A histidine sat on a β-strand of the target, a ubiquitin-like domain-containing protein from Chlamydomonadales, with a leucine nearby and a glycine-containing loop to one side. The starting binder, a nanobody (VHH), lay across this surface. All structures and changes in binding described here were computed, and none was checked by measurement.

Target sequence: MDEGESINVRFRHAAGDLGPFAFSEASSVQVLKDKVFAEWPKDGLWSKEPPSQPADVRLIISGKFLDSAKQLKEYKRDMGEVKPDTVVTMLVHIRPQPAPTKQQGTQTPQKQEQKGCGCIIC

Starting nanobody sequence: QVQLQESGGGLVQAGGSLRLSCAVSGIFSSDWIYYWYRQAPGKQRELVAIITAAGETDYADSAKGRFTISRDNTKNTVYLQMDNLKPEDTAVYYCNAVFRLEFYWGQGTQVTVSS

Modelled complex:
């Protein structure tokens, strides 16, 4: 019925705050990165450090990085007391990454195009 | 009144090394998260390296293998050791630090790498 409890998350950057947005506690950290990327404002101070892809988004809670493959609930000890109206704050910064050439980390056929391209556009 | 003071920039020949320092005054803590950013003329500011309070590090691909971020909590200071410098590393380097979700910036230090 439910996908687990919902956690409200605010993403804090030097340019300001994004959110809060609600996430299932079973959401992967990658889902959070996708949301930050989709919602990144295109004006003001935000435009001085934009992500080019979701992988550029790095998240920090309680002085440590969040792992994209882990679920949000694995970080509940770092959130303090979470009530239904609690907003958890994560730091966000943008670390540009090589454009993904394909779904790297699995066997992909993207090598038949241009091998070894870790460059800006592939 | 927190202040970040960068030092160690300058002019260096390609292949050379520089060590940047950023000393934080006002709040003494091992809980700082430190960032080095750089901005070349006409380009967007980019993250170079980060070191978390837990001591975890991450680097931009352009810096990986050549630059090393480190911290000395007894001096409330973060460092960026930059080796094998290239002309494309020429930029203003900024220290950025975060404590209890508040962001602080230094004024920047110029690094110029001659070819």
């Amino acid at each position: 019925m439910d996908e687990g409890e919902s956690i409200n998350v605010r993403f804090r950057h030097a340019a300001g705050d994004l959110g809060p947005f609600a996430f299932s506690e079973a959401s992967s950290v990658q889902v959070l990165k996708d949301k930050v990327f989709a919602e990144w404002p295109k004006d003001g101070l935000w435009s001085k450090e934009p992500p080019s892809q979701p992988a550029d988004v790095r998240l920090i809670i309680s002085g440590k990085f969040l792992d994209s493959a882990k679920q949000l609930k694995e970080y509940k000890r770092d959130m303090g007391e979470v009530k239904p109206d609690t907003v958890v704050t994560m730091l966000v910064h943008i670390r540009p990454q090589p454009a993904p050439t394909k779904q790297q980390g699995t066997q992909t056929p993207q090598k038949q195009e241009q091998k070894g391209c870790g460059c800006i556009i592939c | 009144q927190v202040q970040l003071q960068e030092s160690g920039g300058g002019l260096v020949q390609a292949g050379g090394s520089l060590r940047l320092s950023c000393a934080v005054s006002g709040i003494f803590s091992s809980d700082w998260i430190y960032y080095w950013y750089r901005q070349a003329p006409g380009k967007q500011r980019e993250l170079v390296a980060i070191i978390t309070a837990a001591g975890e590090t991450d680097y931009a691909d352009s810096a990986k293998g050549r630059f090393t971020i480190s911290r000395d909590n007894t001096k409330n200071t973060v460092y960026l050791q930059m080796d094998n410098l290239k002309p494309e590393d020429t930029a203003v380097y900024y220290c950025n630090a975060v404590f209890r979700l508040e962001f602080y910036w230094g004024q920047g230090t110029q690094v110029t790498v001659s070819s």

Numbering ran sequentially along each chain rather than by an antibody scheme. Every substitution was in the binder, and the starting design served as the current lead until displaced.

The first variant was Glu56Lys + Asp58Asn + Phe103His. In CDR2, Glu56 had packed against target Phe65 and hydrogen-bonded to its backbone, while Asp58 formed salt bridges with target Arg58 and Arg95. In CDR3, Phe103 had rested on target Arg12, His13, Ala14 and Leu91. The binder bearing these substitutions was predicted to engage the target far less tightly than the current lead. No reliable pose emerged. Removing acids near arginines and making a buried ring polar could both have hurt.

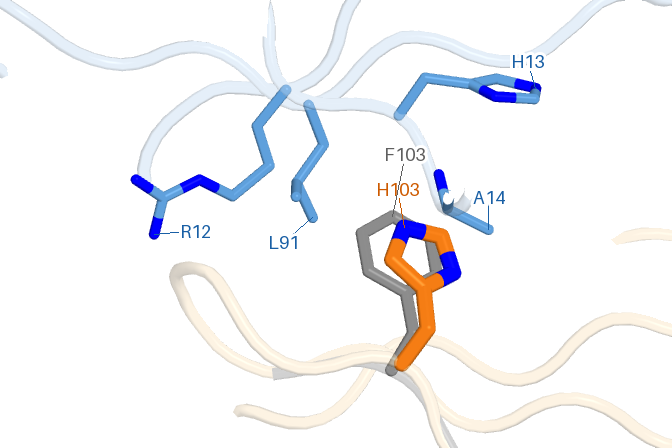
Phe103His overlaid on the earlier pose beside target Arg12, His13, Ala14 and Leu91, with the old side chain gray, the new one orange and target residues blue. Throughout, dashed lines are the polar contacts of just the one model drawn; a bond that most other predictions lack is treated as absent in the text.

Thr52Ser shortened a CDR2 residue that had hydrogen-bonded to the backbone of target Gly63 and leaned on Phe65. The computed consequence for complex formation was a large loss. Serine kept the hydrogen bond but packed against Gly63 instead, the pose shifted, and binder Asp58 stopped packing on target Arg95. Threonine's methyl group probably helped seat the loop against Phe65.

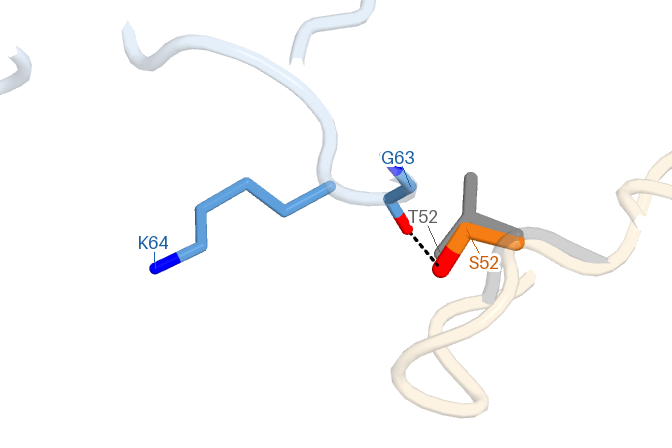
Thr52Ser near target Gly63 and Lys64, with the old binder overlaid on the new pose.

Next came Ala53Pro + Glu56Leu + Leu101Gly. Ala53 had touched target Gly63, Glu56 had held Phe65, and Leu101 in CDR3 had covered target Thr89 and Leu91. In this model, the combination appeared to leave the binder much worse at binding, with no dependable placement. Proline may have strained CDR2, leucine could not supply the acid's hydrogen bond, and glycine removed hydrophobic cover, but their effects were not separated.

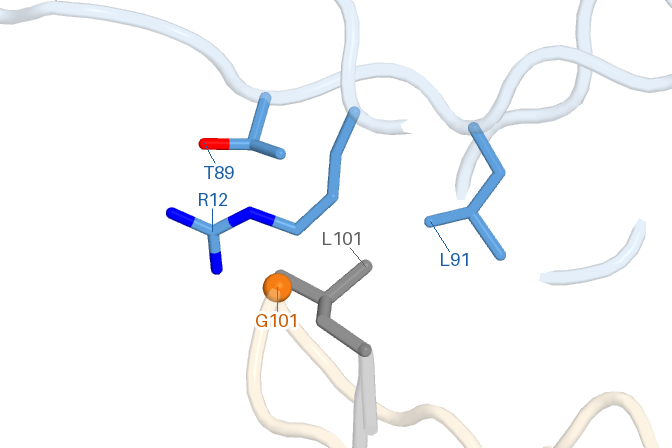
Leu101Gly with target Arg12, Thr89 and Leu91.

Ile33Leu + Tyr59Arg + Val98Thr touched every CDR. Ile33 had packed on target Gly63, the backbone of Tyr59 had hydrogen-bonded to target Arg95, and Val98 had met target Leu91. With these substitutions, the complex was expected to be much less stable. The binder found no convincing pose. A positive charge near Arg95 and a hydroxyl against Leu91 were both plausible liabilities.

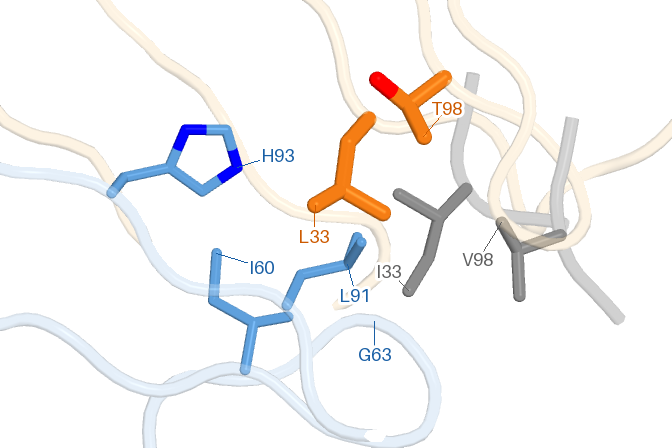
Ile33Leu and Val98Thr with target Ile60, Gly63, Leu91 and His93.

Ala54Ile + Asp58Pro altered CDR2, where Ala54 had shared a backbone hydrogen bond with target Gly63 and Asp58 had paired with target Arg58 and Arg95. This binder was predicted to hold the target far less tightly than the current lead and could not be placed with confidence. Proline eliminated the charge pairing and may have distorted the backbone, although the bulkier isoleucine could also have contributed.

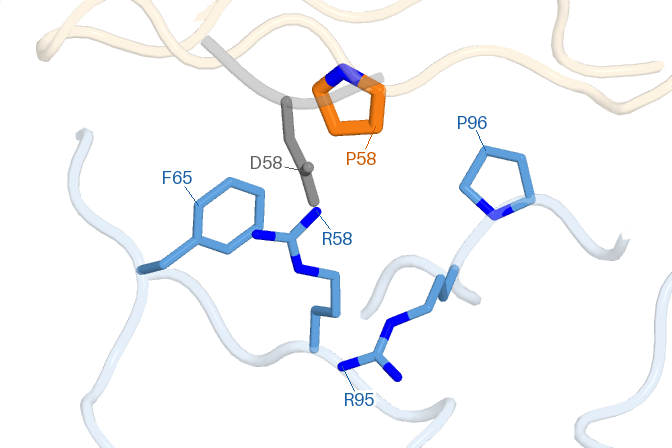
Asp58Pro with target Arg58, Phe65, Arg95 and Pro96.

Phe103Asp on its own replaced the ring that lay over target Arg12, His13, Ala14 and Leu91. The modelled effect on complex formation was a large loss, and no trustworthy pose remained. Despite the neighboring arginine, this patch apparently needed a broad nonpolar surface, which a small, strongly hydrated carboxylate could not provide.

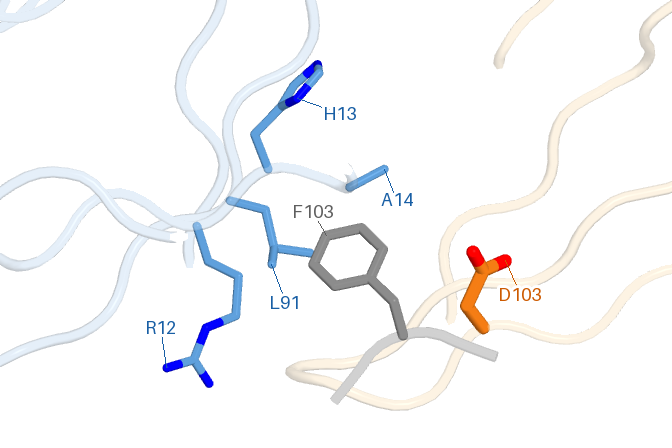
Phe103Asp with target Arg12, His13, Ala14 and Leu91.

Ile33Leu was then tested alone, changing the CDR1 residue beside target Gly63. In the model, it left the binder about as good at binding as before, and it was not kept. Leucine packed on target Ile60 instead. Binder Ala60 gained contact with target Pro96, while binder Asp58 lost its packing on Arg95. The contacts seemed to trade evenly, suggesting that the earlier loss with Ile33Leu involved its companion substitutions.

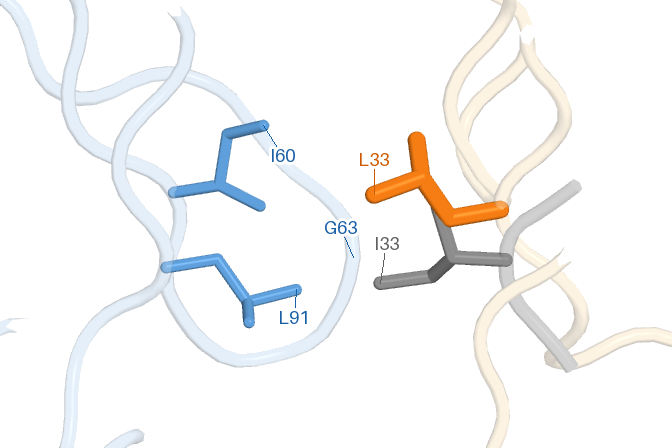
Ile33Leu with target Ile60, Gly63 and Leu91.

Thr52Gln lengthened the side chain that had bridged target Gly63 and Phe65. Assuming the binder acquired it, the complex was predicted to be far less stable. No credible pose was obtained. Glutamine could still form hydrogen bonds, but was probably too long for the space. Together with the serine result, this suggested a close fit around threonine.

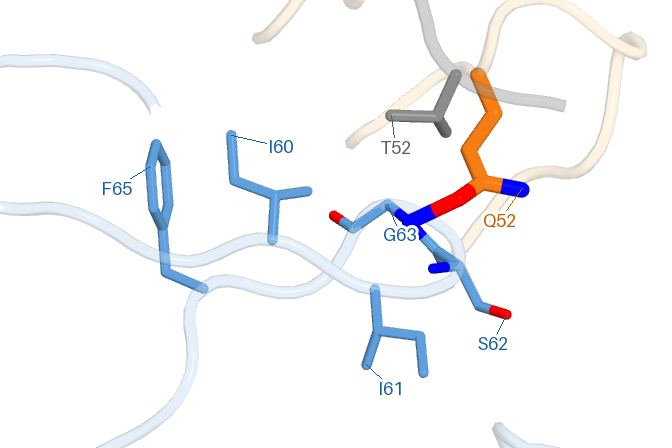
Thr52Gln with target Ile60, Ser62, Gly63 and Phe65.

Tyr35Trp + Thr52Trp enlarged both Tyr35, a CDR1 residue resting on target His93, and the threonine beside target Gly63 and Phe65. The binder bearing this pair was computed to engage the target much less tightly than the current lead, without settling into a reliable pose. Crowding at position 52 was a reasonable suspicion, though this variant could not apportion the loss.

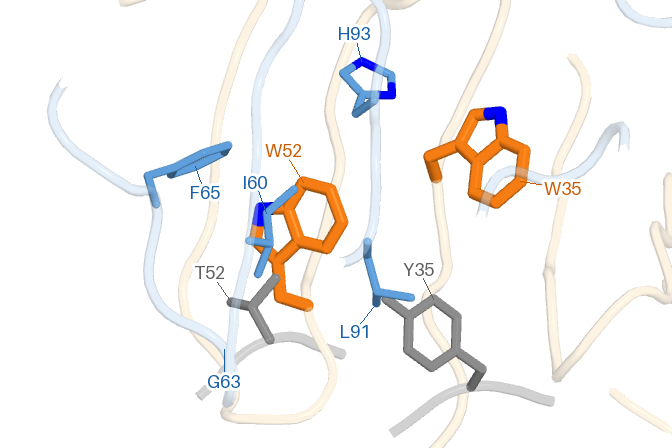
Tyr35Trp and Thr52Trp with target Ile60, Gly63, Phe65, Leu91 and His93.

Ile33Val + Ala54Thr changed residues that had met target Gly63, through packing and a backbone hydrogen bond respectively. The predicted consequence was little or no difference, so the current lead stayed. Val33 still touched Gly63, whereas Thr54 only grazed target Gly63 and Lys64. The pose shifted, and binder Leu47, Thr52 and Asp58 lost their respective packing on target His93, hydrogen bond to Gly63 and salt bridge to Arg58. The contacts did not explain why these losses were tolerated.

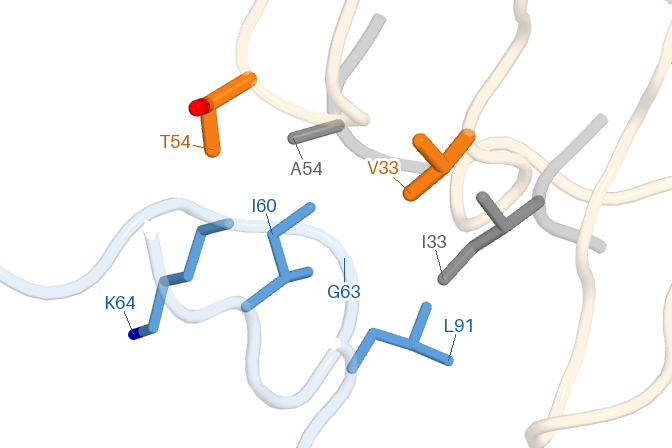
Ile33Val and Ala54Thr with target Ile60, Gly63, Lys64 and Leu91.

Tyr35Trp was next made singly, at the ring that had packed on target His93. In this model, it appeared to leave the binder better at binding, and the variant became the current lead. Trp35 hydrogen-bonded to His93, presumably through its indole NH, adding a directional interaction while remaining aromatic. This pointed to Thr52Trp as the likely problem in the earlier pair.

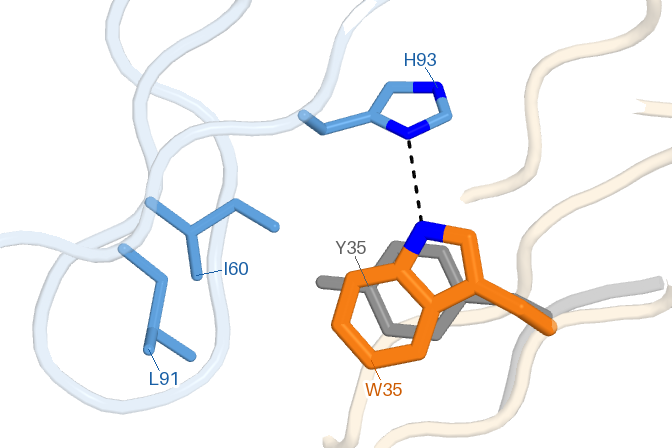
Tyr35Trp with target Ile60, Leu91 and His93.

Asp31Phe + Ile33Val + Val98Phe was built on that design. Asp31 in CDR1 had made no steady contact, Ile33 now only brushed target Ile60, Gly63 and Leu91, and Val98 packed on Leu91. With these substitutions, the complex was expected to be more stable, and all were carried forward. Phe31 had no consistent partner, but Val33 packed on target Ile60 and Leu91, Phe98 reached Arg12 as well as Leu91, and binder Trp35 also met Leu91. Fuller burial of that leucine may have outweighed the lost contacts of binder Leu47 with target His93, Ile50 with Phe65 and Thr52 with the Gly63 backbone. No single substitution could be credited.

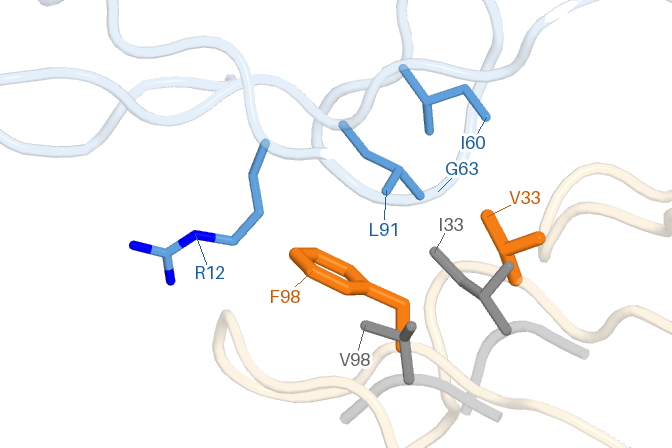
Ile33Val and Val98Phe with target Arg12, Ile60, Gly63 and Leu91.

Ile50Leu + Ala53Ile + Phe103Tyr followed. Ile50 in CDR2 had packed on target His93, Ala53 had met Gly63 through packing and a backbone hydrogen bond, and Phe103 had covered target Arg12, His13, Ala14 and Leu91. This binder was predicted to engage the target far less tightly than the current lead. In a shifted pose, Leu50 added target Phe65, Ile53 kept its contacts, and Tyr103 left Arg12 but hydrogen-bonded to the Ala14 backbone. Binder Thr52 and Asp58 gained hydrogen bonds to target Gly63 and His93, respectively. These contacts did not account for the loss.

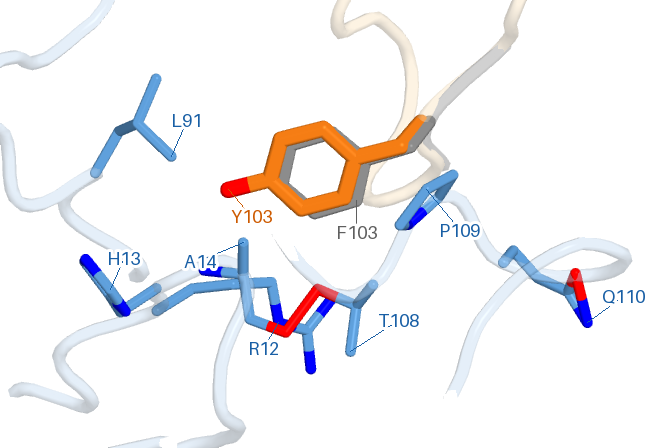
Phe103Tyr near target Arg12, His13, Ala14 and Leu91, with the old binder overlaid on the new pose.

Ile50His + Thr52Ser + Tyr59His changed CDR2 residues that had, in turn, packed on target His93, packed on Phe65 and lightly touched Pro96. The computed result for complex formation was a large loss, with no dependable pose. Thr52Ser had already been costly alone in the starting design, and a polar ring at position 50 may have weakened packing further.

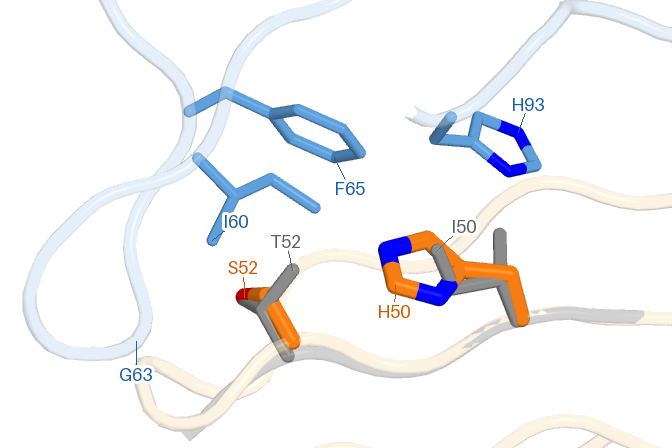
Ile50His and Thr52Ser overlaid on the earlier pose beside target Ile60, Gly63, Phe65 and His93.

Tyr59Phe + Phe103Ala trimmed a residue that skimmed target Pro96 and another that covered target Arg12, His13, Ala14 and Leu91. In the model, the pair left the binder much worse at binding, and its placement was uncertain. Losing the entire ring at position 103 seemed a likelier cause than losing a peripheral hydroxyl, although neither was isolated.

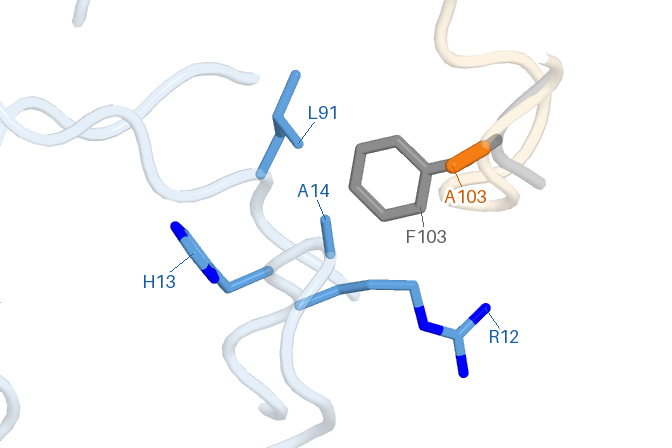
Phe103Ala overlaid on the earlier pose beside target Arg12, His13, Ala14 and Leu91.

Ser30Gly + Ala54Asp changed a CDR1 serine with no lasting target contact and the alanine whose backbone bonded to target Gly63. Assuming the binder acquired both, the complex was predicted to be more stable, and this variant became the current lead. Gly30 still had no steady partner, while Asp54 gave up the backbone bond and packed on target Lys64. Binder Val33 and Ile50 gained packing on target Gly63 and Phe65, respectively, and binder Glu56 exchanged its hydrogen bond to Phe65 for a salt bridge with target Arg58. An extra acid may have suited this basic surface, though glycine could also have helped by relaxing CDR1.

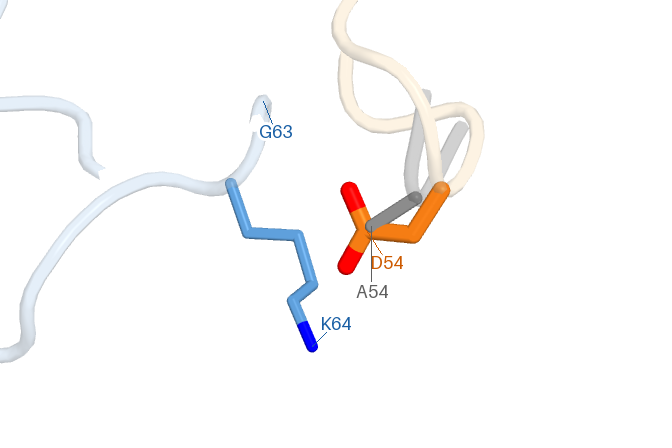
Ala54Asp near target Gly63 and Lys64, with the old binder overlaid on the new pose.

Asp58Trp + Phe103Ile replaced the acid paired with target Arg95 and the ring now lying on target His13, Ala14 and Leu91. The binder bearing them was predicted to engage the target far less tightly than the current lead, and no reliable pose was found. Tryptophan removed the salt bridge, and branched isoleucine probably could not reproduce the flat ring's fit. Either could have been responsible.

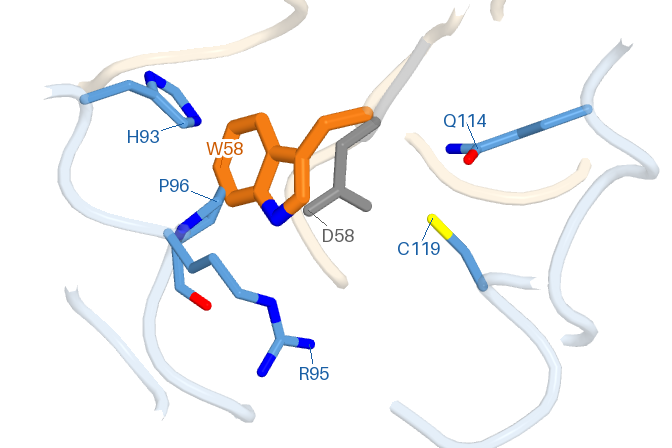
Asp58Trp overlaid on the earlier pose beside target His93, Arg95 and Pro96.

The best design overall therefore carried Ser30Gly + Asp31Phe + Ile33Val + Tyr35Trp + Ala54Asp + Val98Phe. It was predicted to bind far better than the start, with a confidently modelled interface. In that complex, binder Phe31 touched target Ser62, and the framework took part through Tyr37 on target Glu49, Gln44 on Lys48, Leu47 and Ala60 on Pro96, and Asp61 on Pro98.

Final nanobody sequence: QVQLQESGGGLVQAGGSLRLSCAVSGIFSGFWVYWWYRQAPGKQRELVAIITADGETDYADSAKGRFTISRDNTKNTVYLQMDNLKPEDTAVYYCNAFFRLEFYWGQGTQVTVSS

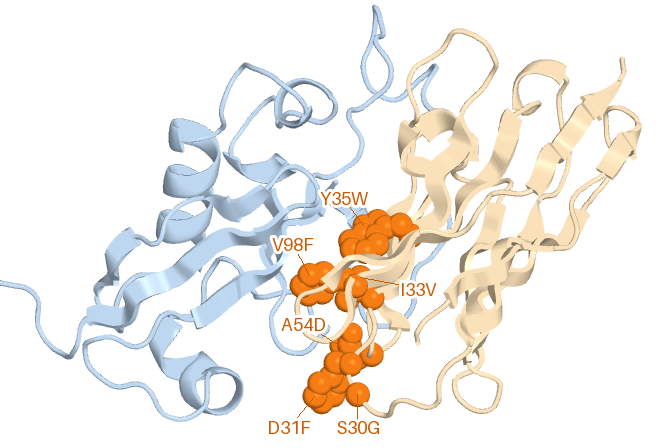
The whole final complex, with the target pale blue, the binder pale orange and side chains differing from the start as orange spheres.

Overall, the predictions favored nonpolar cover around target Leu91, supplied by binder Val33, Trp35, Phe98 and Phe103, with Leu101 on nearby target Thr89. Beside target His93 they favored an aromatic hydrogen-bond donor at binder position 35, the one gain traced to a single substitution, with Ile50 packing alongside. At the target's Gly63 to Phe65 loop they favored compact binder Thr52 and Ala53, and toward target Lys64, Arg58 and Arg95 they favored acids at binder positions 54, 56 and 58, although those acids were never tested singly. Binder position 33 accepted modest aliphatic changes. The predictions argued against shrinking or enlarging Thr52, putting an acid at position 103 and, on the weaker evidence of combined substitutions, replacing Phe103 in other ways, removing Glu56 or Asp58, or introducing proline into CDR2.